Design review of a nanobody against an Asn/Gln amidotransferase domain-containing protein

The target was an Asn/Gln amidotransferase domain-containing protein from a Deltaproteobacteria bacterium, and the sequence used may represent one domain of it. The site was a largely helical surface with an adjoining loop, mixing aromatic and aliphatic side chains with several acidic ones.

Target sequence: MAAWIFEFVADVLEQRTDLDKLEARGTVRLALKEAGLDARTVTGEQMQVMLEKVMPNEIRSRGVDDPDGVCTGIVTALKESDLESSAGEGESPESIFRRLAQG

Starting nanobody (VHH): DVQLQESGGGSVQAGGSLTLSCTASGLDFSNFNTGWYRQAPGKERELIATIFRSGGTGYKDSVQGRFIITRDNTGDNTKSTVTLQMNRLKPEDTAVYYCNTFDFKTLRKTWGQGTRVTVSS

The two are predicted to dock like this:
């Protein structure tokens, strides 16, 4: 299985911040783990929830300026990509959103 | 102004191989995600292979193990090439193949004009 969504998001994060390749990839993996998601299987919709609910704090703690703006830009880039491949794998985006919103 | 040009298309018998190339004027592919798409007659264009800026690759299940995407920047700093090696071709692979780049700064996609691949049974 190709990890297209993870690879795409890590690339955009590296390009839009001062994080290097390893830092960007590690940050995305950590944020996915915090959201209960797996980089190998995450869908675009699940990733969008992670980028909205988890990633801003993760990159703020790493000194990234405008964390909310960076994350919004990544979501926009992901939506413009053609990488969305499967629906219904794992937890629904709505379930993830509710879980993360409750803390 | 970025322009992409695909080459390497042609006719081949089933089981054969072809190598497609995508070249760009005015940019370095190592700064972009580059994808190969194909469009069979009467079907929608589909993404089949991607090489990310990081060097990671992704493939659609229908081509996994048969197609290999690579990026080569050696020897020519003003020009780079993304290549799709297509092995064990099947008649179902008959399509027009397009390369595409995605610019993270502008959120724009740039398309080539396509190269035709025909696989005869």
């Amino acid at each position: 299985m190709a990890a297209w969504i993870f690879e795409f998001v890590a690339d955009v994060l590296e390009q839009r911040t001062d994080l290097d390749k390893l830092e960007a990839r590690g940050t995305v993996r950590l944020a996915l783990k915090e959201a209960g998601l797996d980089a190998r299987t995450v869908t675009g919709e699940q990733m969008q929830v992670m980028l909205e609910k988890v990633m801003p704090n993760e990159i703020r703690s790493r000194g990234v300026d405008d964390p909310d703006g960076v994350c919004t830009g990544i979501v926009t880039a992901l939506k413009e990509s053609d990488l969305e491949s499967s629906a219904g794998e794992g937890e629904s985006p709505e379930s993830i959103f509710r879980r993360l919103a409750q803390g | 102004d970025v322009q992409l040009q695909e080459s390497g298309g042609g006719s081949v018998q089933a089981g054969g191989s072809l190598t497609l190339s995508c070249t760009a004027s005015g940019l370095d592919f190592s700064n972009f995600n580059t994808g190969w798409y194909r469009q069979a007659p009467g079907k929608e264009r589909e993404l089949i292979a991607t090489i990310f800026r990081s060097g990671g690759t992704g493939y659609k299940d229908s081509v996994q193990g048969r197609f290999i995407i690579t990026r080569d920047n050696t020897g020519d700093n003003t020009k780079s090439t993304v290549t799709l090696q297509m092995n064990r071709l099947k008649p179902e692979d008959t399509a027009v193949y397009y390369c595409n780049t995605f610019d993270f700064k502008t959120l724009r996609k740039t398309w080539g004009q396509g190269t035709r691949v025909t696989v005869s049974s």

Residues were numbered sequentially along each chain, without an antibody numbering scheme. All structures and outcomes were computed, and none was confirmed by experiment.

At the start, the nanobody's CDR2 lay along the target helix running from Trp4 to Gln15, while CDR3 bridged that helix and the target's Thr76 to Asp82. Each round altered the nanobody and was compared with the parent sequence, meaning the best design up to that point.

Round 1, p.Asn33Leu + p.Ser54Gly + p.Phe102Arg, came out behind in the prediction. In the parent, Asn33 of CDR1 had grazed the target's Phe8 and Asp11, Ser54 of CDR2 had hydrogen-bonded to its Glu7, Asp11 and Lys21, and Phe102 of CDR3 had packed against its Phe8 and Glu80. The variant had no reliable pose, and the loss could not be assigned to one substitution.

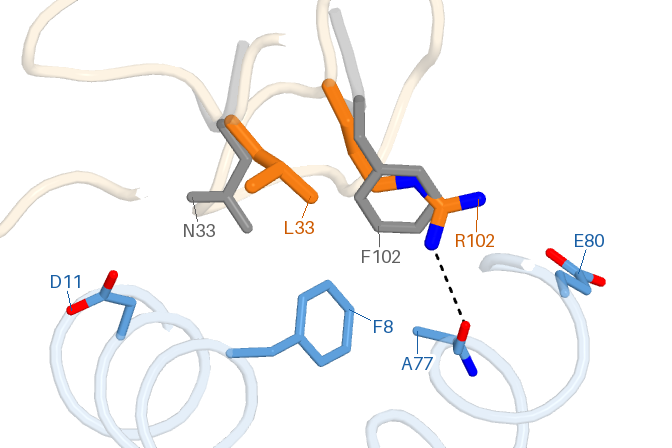
The p.Phe102Arg and p.Asn33Leu substitutions near target Phe8, Asp11, Ala77 and Glu80, with old side chains gray, new ones orange and target residues blue. Dashes in these pictures mark polar contacts in a single prediction; the text follows the consensus of the predictions, so the two can differ.

In round 2, p.Phe52Arg also fell behind. The nanobody's Phe52, in CDR2, had rested on the target's Trp4, Glu7 and Phe8, and with arginine there the complex could not be modelled confidently. A flexible, charged side chain was probably a poor replacement for a ring on this aromatic patch.

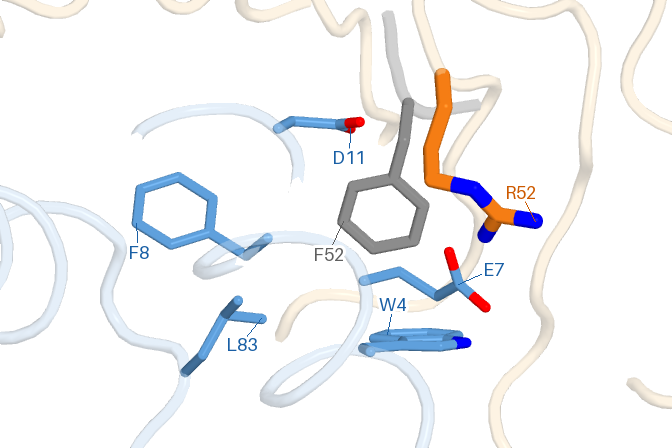
The p.Phe52Arg substitution beside target Trp4, Glu7, Phe8 and Leu83.

Round 3 tested p.Leu107Val, which came out level and was not kept. This CDR3 leucine had contacted the target's Thr76 and Ala77, whereas the shorter valine met its Glu80, and the nanobody's Lys60 gained a salt bridge to target Glu84. Either aliphatic side chain seemed acceptable.

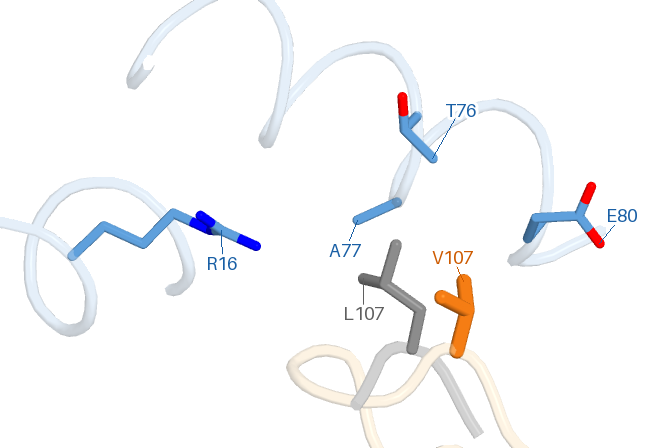
The p.Leu107Val substitution with target Thr76, Ala77 and Glu80.

With p.Lys105Asn, round 4 came out ahead in the prediction and supplied a new parent sequence. The CDR3 lysine had made no lasting contact, and asparagine only brushed the target's Arg16, while the nanobody's Phe102 added packing against target Ser81. Removing a positive charge near an arginine may have eased repulsion.

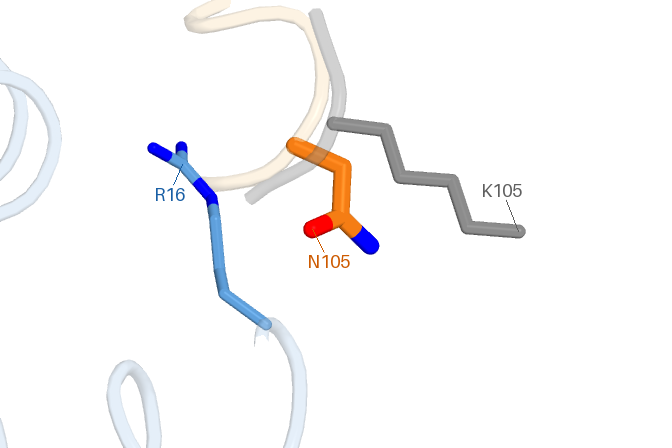
The p.Lys105Asn substitution next to target Arg16.

Round 5 introduced p.Gly56Phe, which came out far ahead and was carried forward. Glycine at this CDR2 position had no persistent contact, but phenylalanine lay against the target's Trp4 and Glu7. The ring probably covered exposed surface on the tryptophan and the nonpolar stem of the glutamate, extending the interface along the helix.

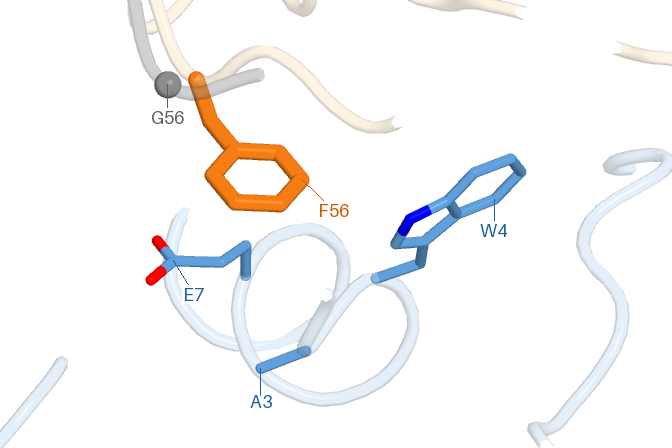
The p.Gly56Phe substitution with target Ala3, Trp4 and Glu7.

For p.Phe104Tyr, in round 6, the prediction put the variant behind. Tyrosine preserved this CDR3 residue's packing on the target's Phe8, Asp11, Val12 and Gln15 and its backbone hydrogen bond to target Arg16, and added a hydrogen bond to Asp11. The nanobody's Arg53 also gained a salt bridge to target Glu14. These contacts did not explain the setback.

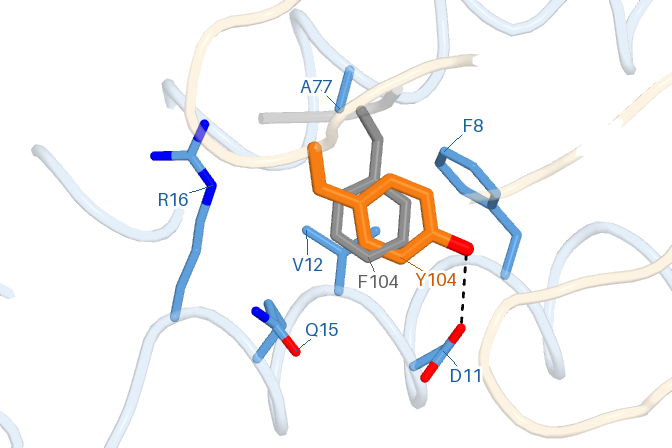
The p.Phe104Tyr substitution among target Phe8, Asp11, Val12, Gln15 and Arg16.

Round 7 combined p.Phe52Arg + p.Tyr59Lys + p.Lys109Ala and finished far behind, with no dependable pose. The parent's Phe52 had packed on the target's Glu7, Phe8 and Leu83, and its Tyr59 had just reached target Trp4. Its Lys109 had formed a salt bridge with target Asp82 and a hydrogen bond to the backbone of target Glu80. Arginine at 52 had already lost alone, so the cost of the other substitutions remained unknown.

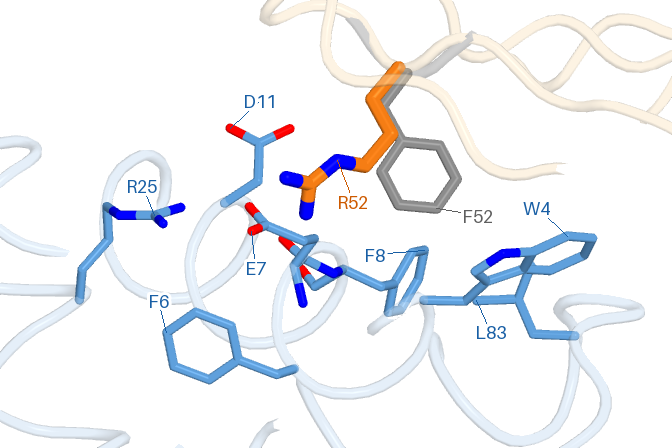
The p.Phe52Arg substitution, with the variant laid onto the earlier design's pose, near target Trp4, Glu7, Phe8 and Leu83.

In round 8, p.Ser54Phe came out far behind in the prediction. Serine in this parent had only skimmed the target's Asp11, whereas phenylalanine pressed against its Glu7, Asp11 and Lys21. The nanobody's Arg53 gained a salt bridge to target Glu14, but its Phe52 lost contact with target Leu83. A bulky ring among charged residues may have displaced CDR2.

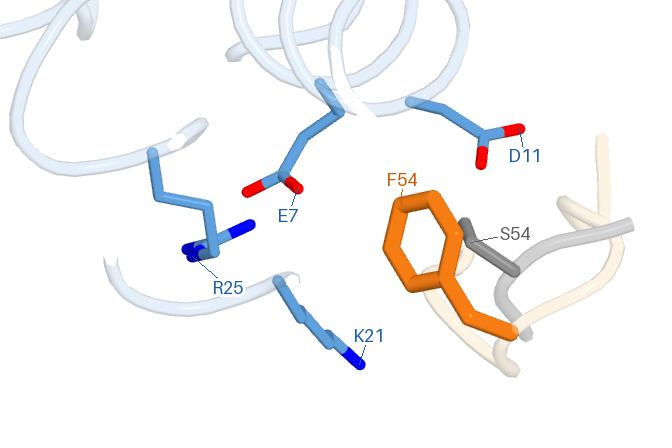
The p.Ser54Phe substitution facing target Glu7, Asp11 and Lys21.

Round 9 tried p.Asn33Lys, and it too landed far behind. Where asparagine had made slight contact with the target's Phe8, lysine packed against that ring and hydrogen-bonded to the backbone of target Ser81. Other nanobody residues also gained contacts, leaving the drop without an evident structural cause.

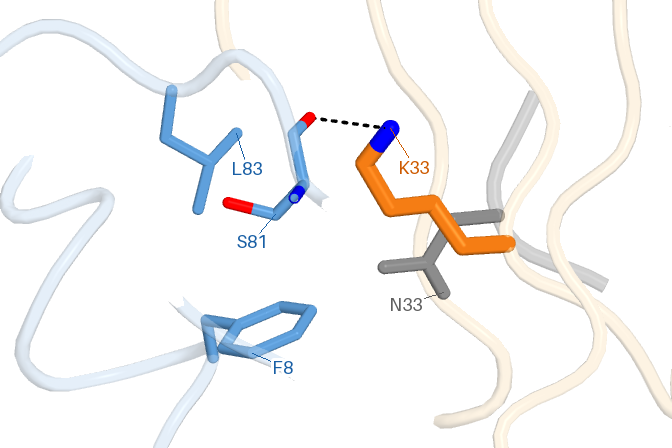
The p.Asn33Lys substitution with target Phe8, Ser81 and Leu83.

Round 10 brought together p.Asn33Lys + p.Phe104Tyr + p.Leu107Val, came out ahead in the prediction, and became the parent sequence. The nanobody's Lys33 again met the target's Phe8 and Ser81 backbone, but now also packed on its Leu83. Tyr104 again hydrogen-bonded to target Asp11, and Val107 covered target Thr76 as well as the Ala77 and Glu80 that leucine had contacted in the preceding parent. The backbones of the nanobody's Arg53 and Ser54 gained hydrogen bonds to target Asp11.

Separately, two of these substitutions had lost and the valine had been neutral on an earlier parent. The gain therefore belonged to the combination, perhaps because the loops settled differently when all were present.

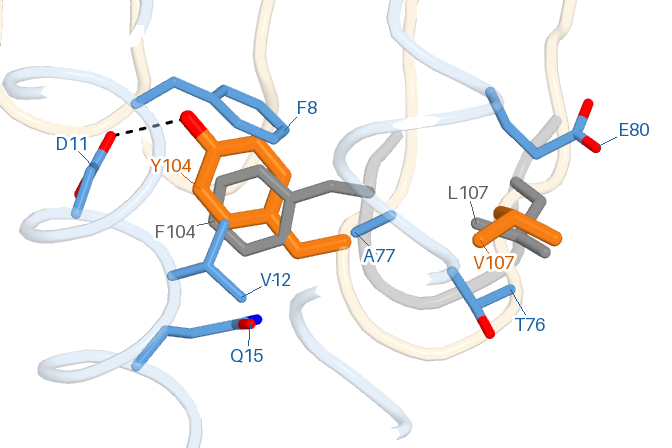
The p.Phe104Tyr and p.Leu107Val substitutions with target Phe8, Asp11, Val12, Gln15, Thr76, Ala77 and Glu80.

The prediction for round 11, p.Phe102Leu, was level with the parent, which was retained. Leucine kept the ring's contacts with the target's Phe8, Glu80 and Ser81 but missed its Ala77, while the nanobody's Lys109 gained a salt bridge to target Glu80. Nonpolar packing here apparently did not require an aromatic ring.

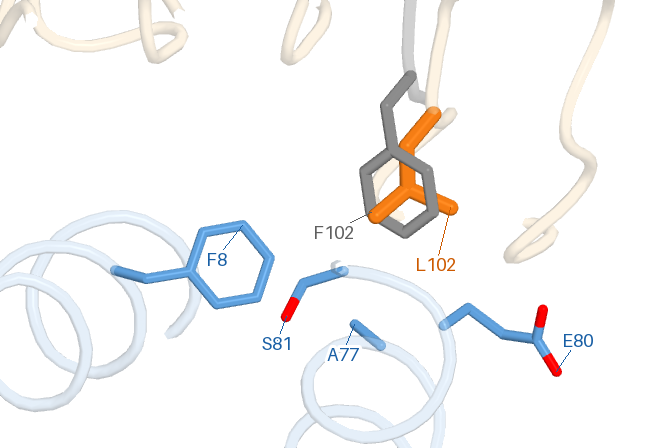
The p.Phe102Leu substitution amid target Phe8, Ala77, Glu80 and Ser81.

In round 12, p.Lys33Met + p.Ser54Trp + p.Val107Gly came out behind. Methionine still packed on the target's Phe8 and Leu83 but could not reproduce lysine's hydrogen bond to the target's Ser81 backbone. Tryptophan exchanged serine's contacts with target Asp11 for contacts with target Glu14 and Lys21, and glycine gave up valine's packing on the target helix bearing Thr76. Any of these changes could have contributed.

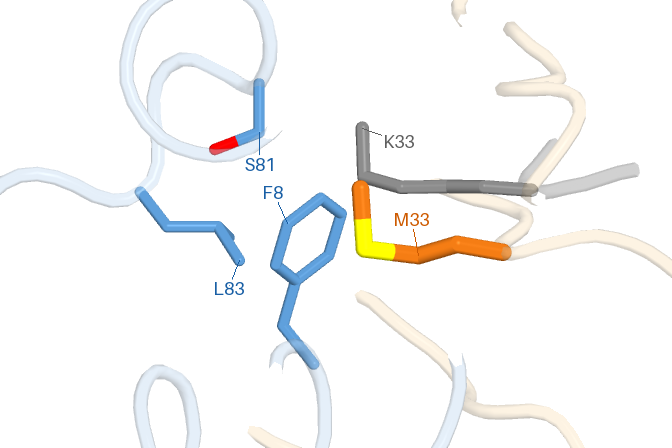
The p.Lys33Met substitution near target Phe8, Ser81 and Leu83.

Round 13, p.Ser54Arg, ended far behind in the prediction. Arginine still lay against the target's Asp11 and formed a salt bridge with its Glu14, but the backbone hydrogen bond to Asp11 disappeared. As with the other large residues tried here, extra reach seemed to be worth less than a close approach of the CDR2 backbone.

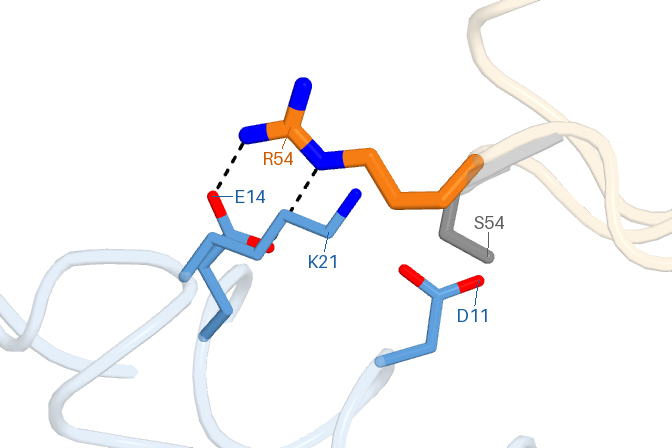
The p.Ser54Arg substitution with target Asp11, Glu14 and Lys21.

Next, p.Phe56Asn + p.Phe102Trp + p.Tyr104Arg put round 14 far behind, and no credible pose emerged. The nanobody lost the ring that had covered the target's Trp4 and Glu7, while both CDR3 residues that had lain against target Phe8 were replaced. Disturbing so much aromatic packing probably undid the fit, although the individual effects could not be separated.

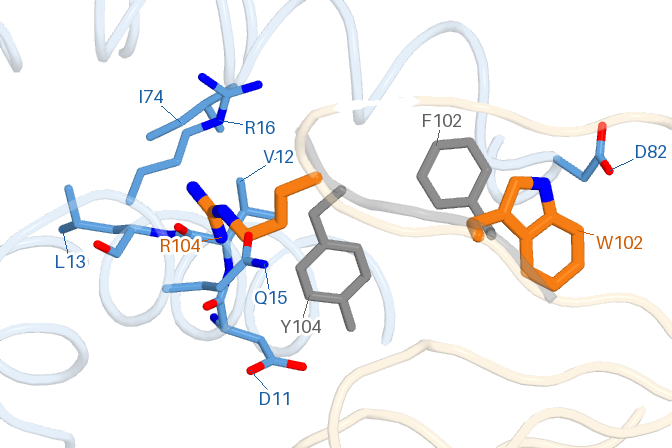
The p.Phe102Trp and p.Tyr104Arg substitutions, with the variant laid onto the earlier design's pose, near target Asp11, Val12, Gln15, Arg16 and Asp82.

Round 15 tested p.Tyr104Trp, which came out far behind. Tryptophan contacted the same target residues as tyrosine and kept the hydrogen bonds to target Asp11 and Arg16, yet the nanobody's Ser54 lost its backbone bond to that aspartate. The larger ring may have nudged CDR2 away, though the contacts accounted poorly for so large a drop.

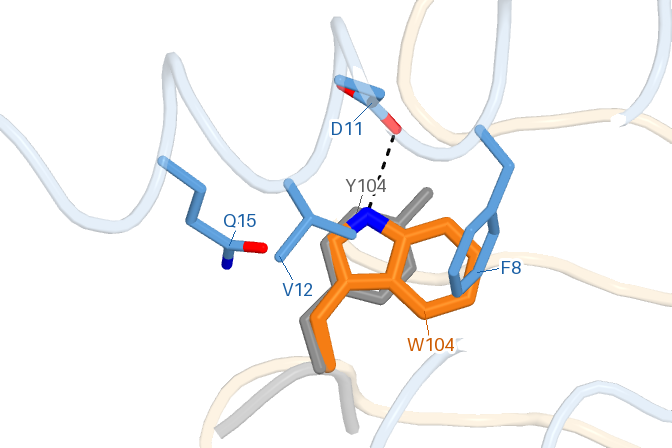
The p.Tyr104Trp substitution against target Phe8, Asp11, Val12 and Gln15.

With p.Thr50Pro + p.Gly58Ser + p.Phe102Ser, round 16 fell far behind and yielded no trustworthy complex. The parent's Thr50 had packed on the target's Trp4, with Gly58 just within reach of it, and Phe102 had sat between target Phe8 and Ala77, Glu80 and Ser81. Proline may have distorted the base of CDR2, or serine at 102 may have left a gap, but no substitution was isolated.

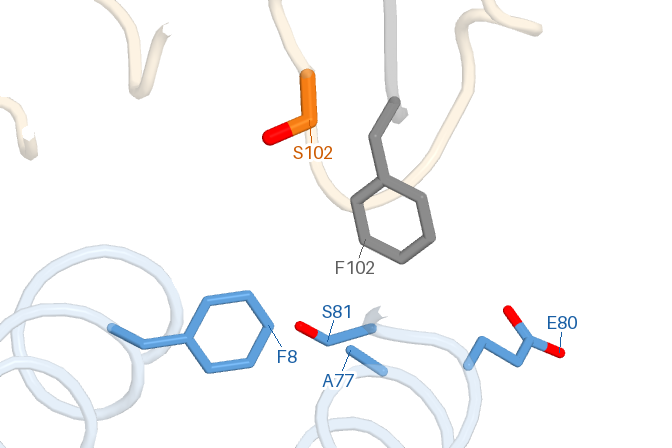
The p.Phe102Ser substitution with target Phe8, Ala77, Glu80 and Ser81.

In round 17, the prediction placed p.Val107Ser far behind. Serine hydrogen-bonded to the target's Arg16 instead of packing on its Thr76, Ala77 and Glu80. Although the nanobody's Ser54 gained a hydrogen bond to target Glu7, it lost its backbone bond to target Asp11, and Lys33 lost its bond to target Ser81. An aliphatic residue at 107 probably helped hold the wider interface in position.

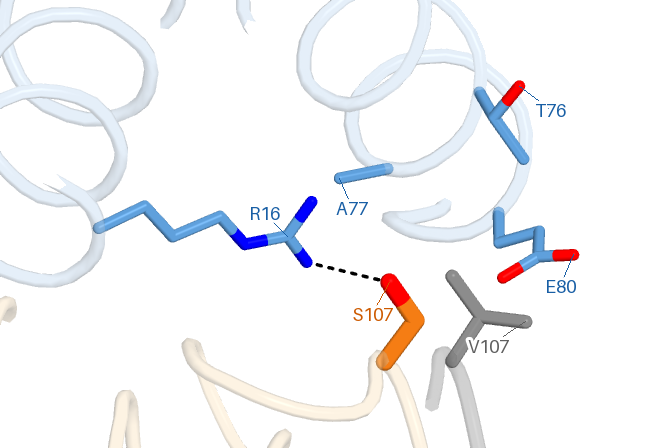
The p.Val107Ser substitution near target Arg16, Thr76, Ala77 and Glu80.

Round 18, p.Phe52Ser, came out far behind as well. Serine touched the target's Trp4 and hydrogen-bonded to its Asp11, but the packing on target Glu7, Phe8 and Leu83 was gone, as were the backbone bonds from the nanobody's Arg53 and Ser54 to Asp11. Together with the arginine result, this suggested that the phenyl ring anchored CDR2.

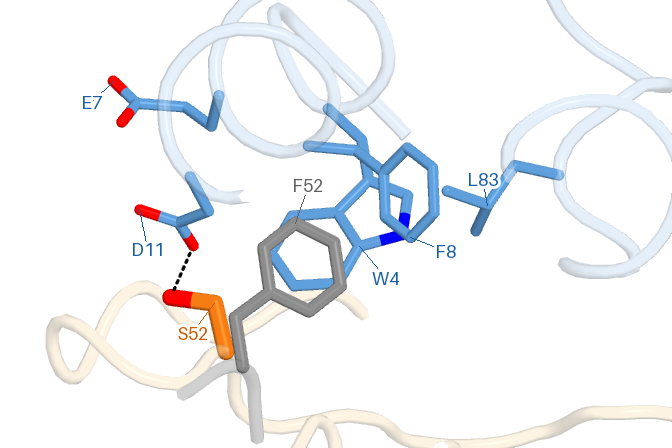
The p.Phe52Ser substitution with target Trp4, Glu7, Phe8, Asp11 and Leu83.

For round 19, p.Phe52Trp + p.Tyr59Thr + p.Phe102Tyr came out behind in the prediction. The nanobody's Trp52 kept phenylalanine's contacts and spread onto target Trp4 and Asp11, while Phe56 lost its packing on Trp4, so the two rings may have competed for space. Thr59 remained as marginal as tyrosine had been, and Tyr102 added a hydrogen bond to the backbone of target Ala77. The loss could not be traced to one substitution.

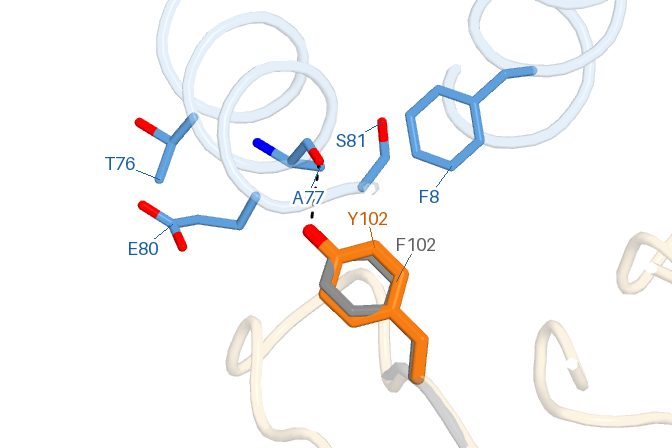
The p.Phe102Tyr substitution among target Phe8, Thr76, Ala77, Glu80 and Ser81.

The best design overall was the one from round 10, carrying p.Asn33Lys + p.Gly56Phe + p.Phe104Tyr + p.Lys105Asn + p.Leu107Val. It came out far ahead of the starting nanobody in the prediction, with a confidently modelled interface.

Final nanobody: DVQLQESGGGSVQAGGSLTLSCTASGLDFSNFKTGWYRQAPGKERELIATIFRSGFTGYKDSVQGRFIITRDNTGDNTKSTVTLQMNRLKPEDTAVYYCNTFDYNTVRKTWGQGTRVTVSS

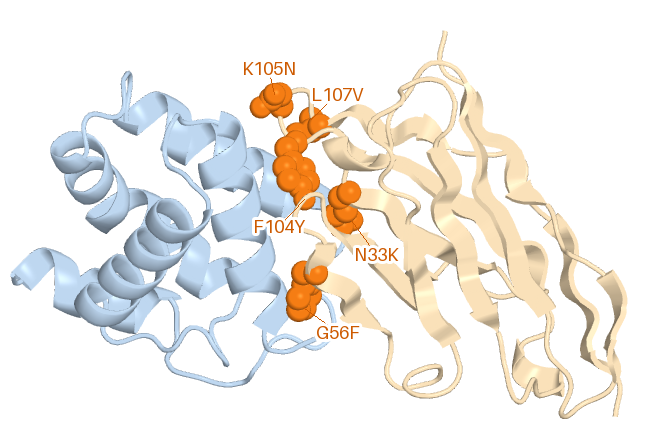
The whole final complex, with the target pale blue, the nanobody pale orange and the side chains that differ from the start as orange spheres.

Overall, the predictions favored nonpolar cover for the target's Trp4, Phe8 and Leu83. On the nanobody, that meant phenylalanine at 52 and 56, phenylalanine or leucine at 102, a single aromatic ring at 104, and valine or leucine at 107 facing the target's Thr76 to Glu80. Lys33 and Tyr104 were favored only when introduced together with Val107, and asparagine was preferred to lysine at 105, near target Arg16. A small serine at 54 suited the close approach of the CDR2 backbone to target Asp11, while the nanobody's Lys109 and framework Tyr37 engaged target Asp82, though neither was varied alone.

The predictions disfavored arginine or serine at nanobody position 52, serine at 107, tryptophan at 104 and bulky side chains at 54. New hydrogen bonds and salt bridges did not make up for lost packing or for losing the CDR2 backbone bonds to the target's Asp11.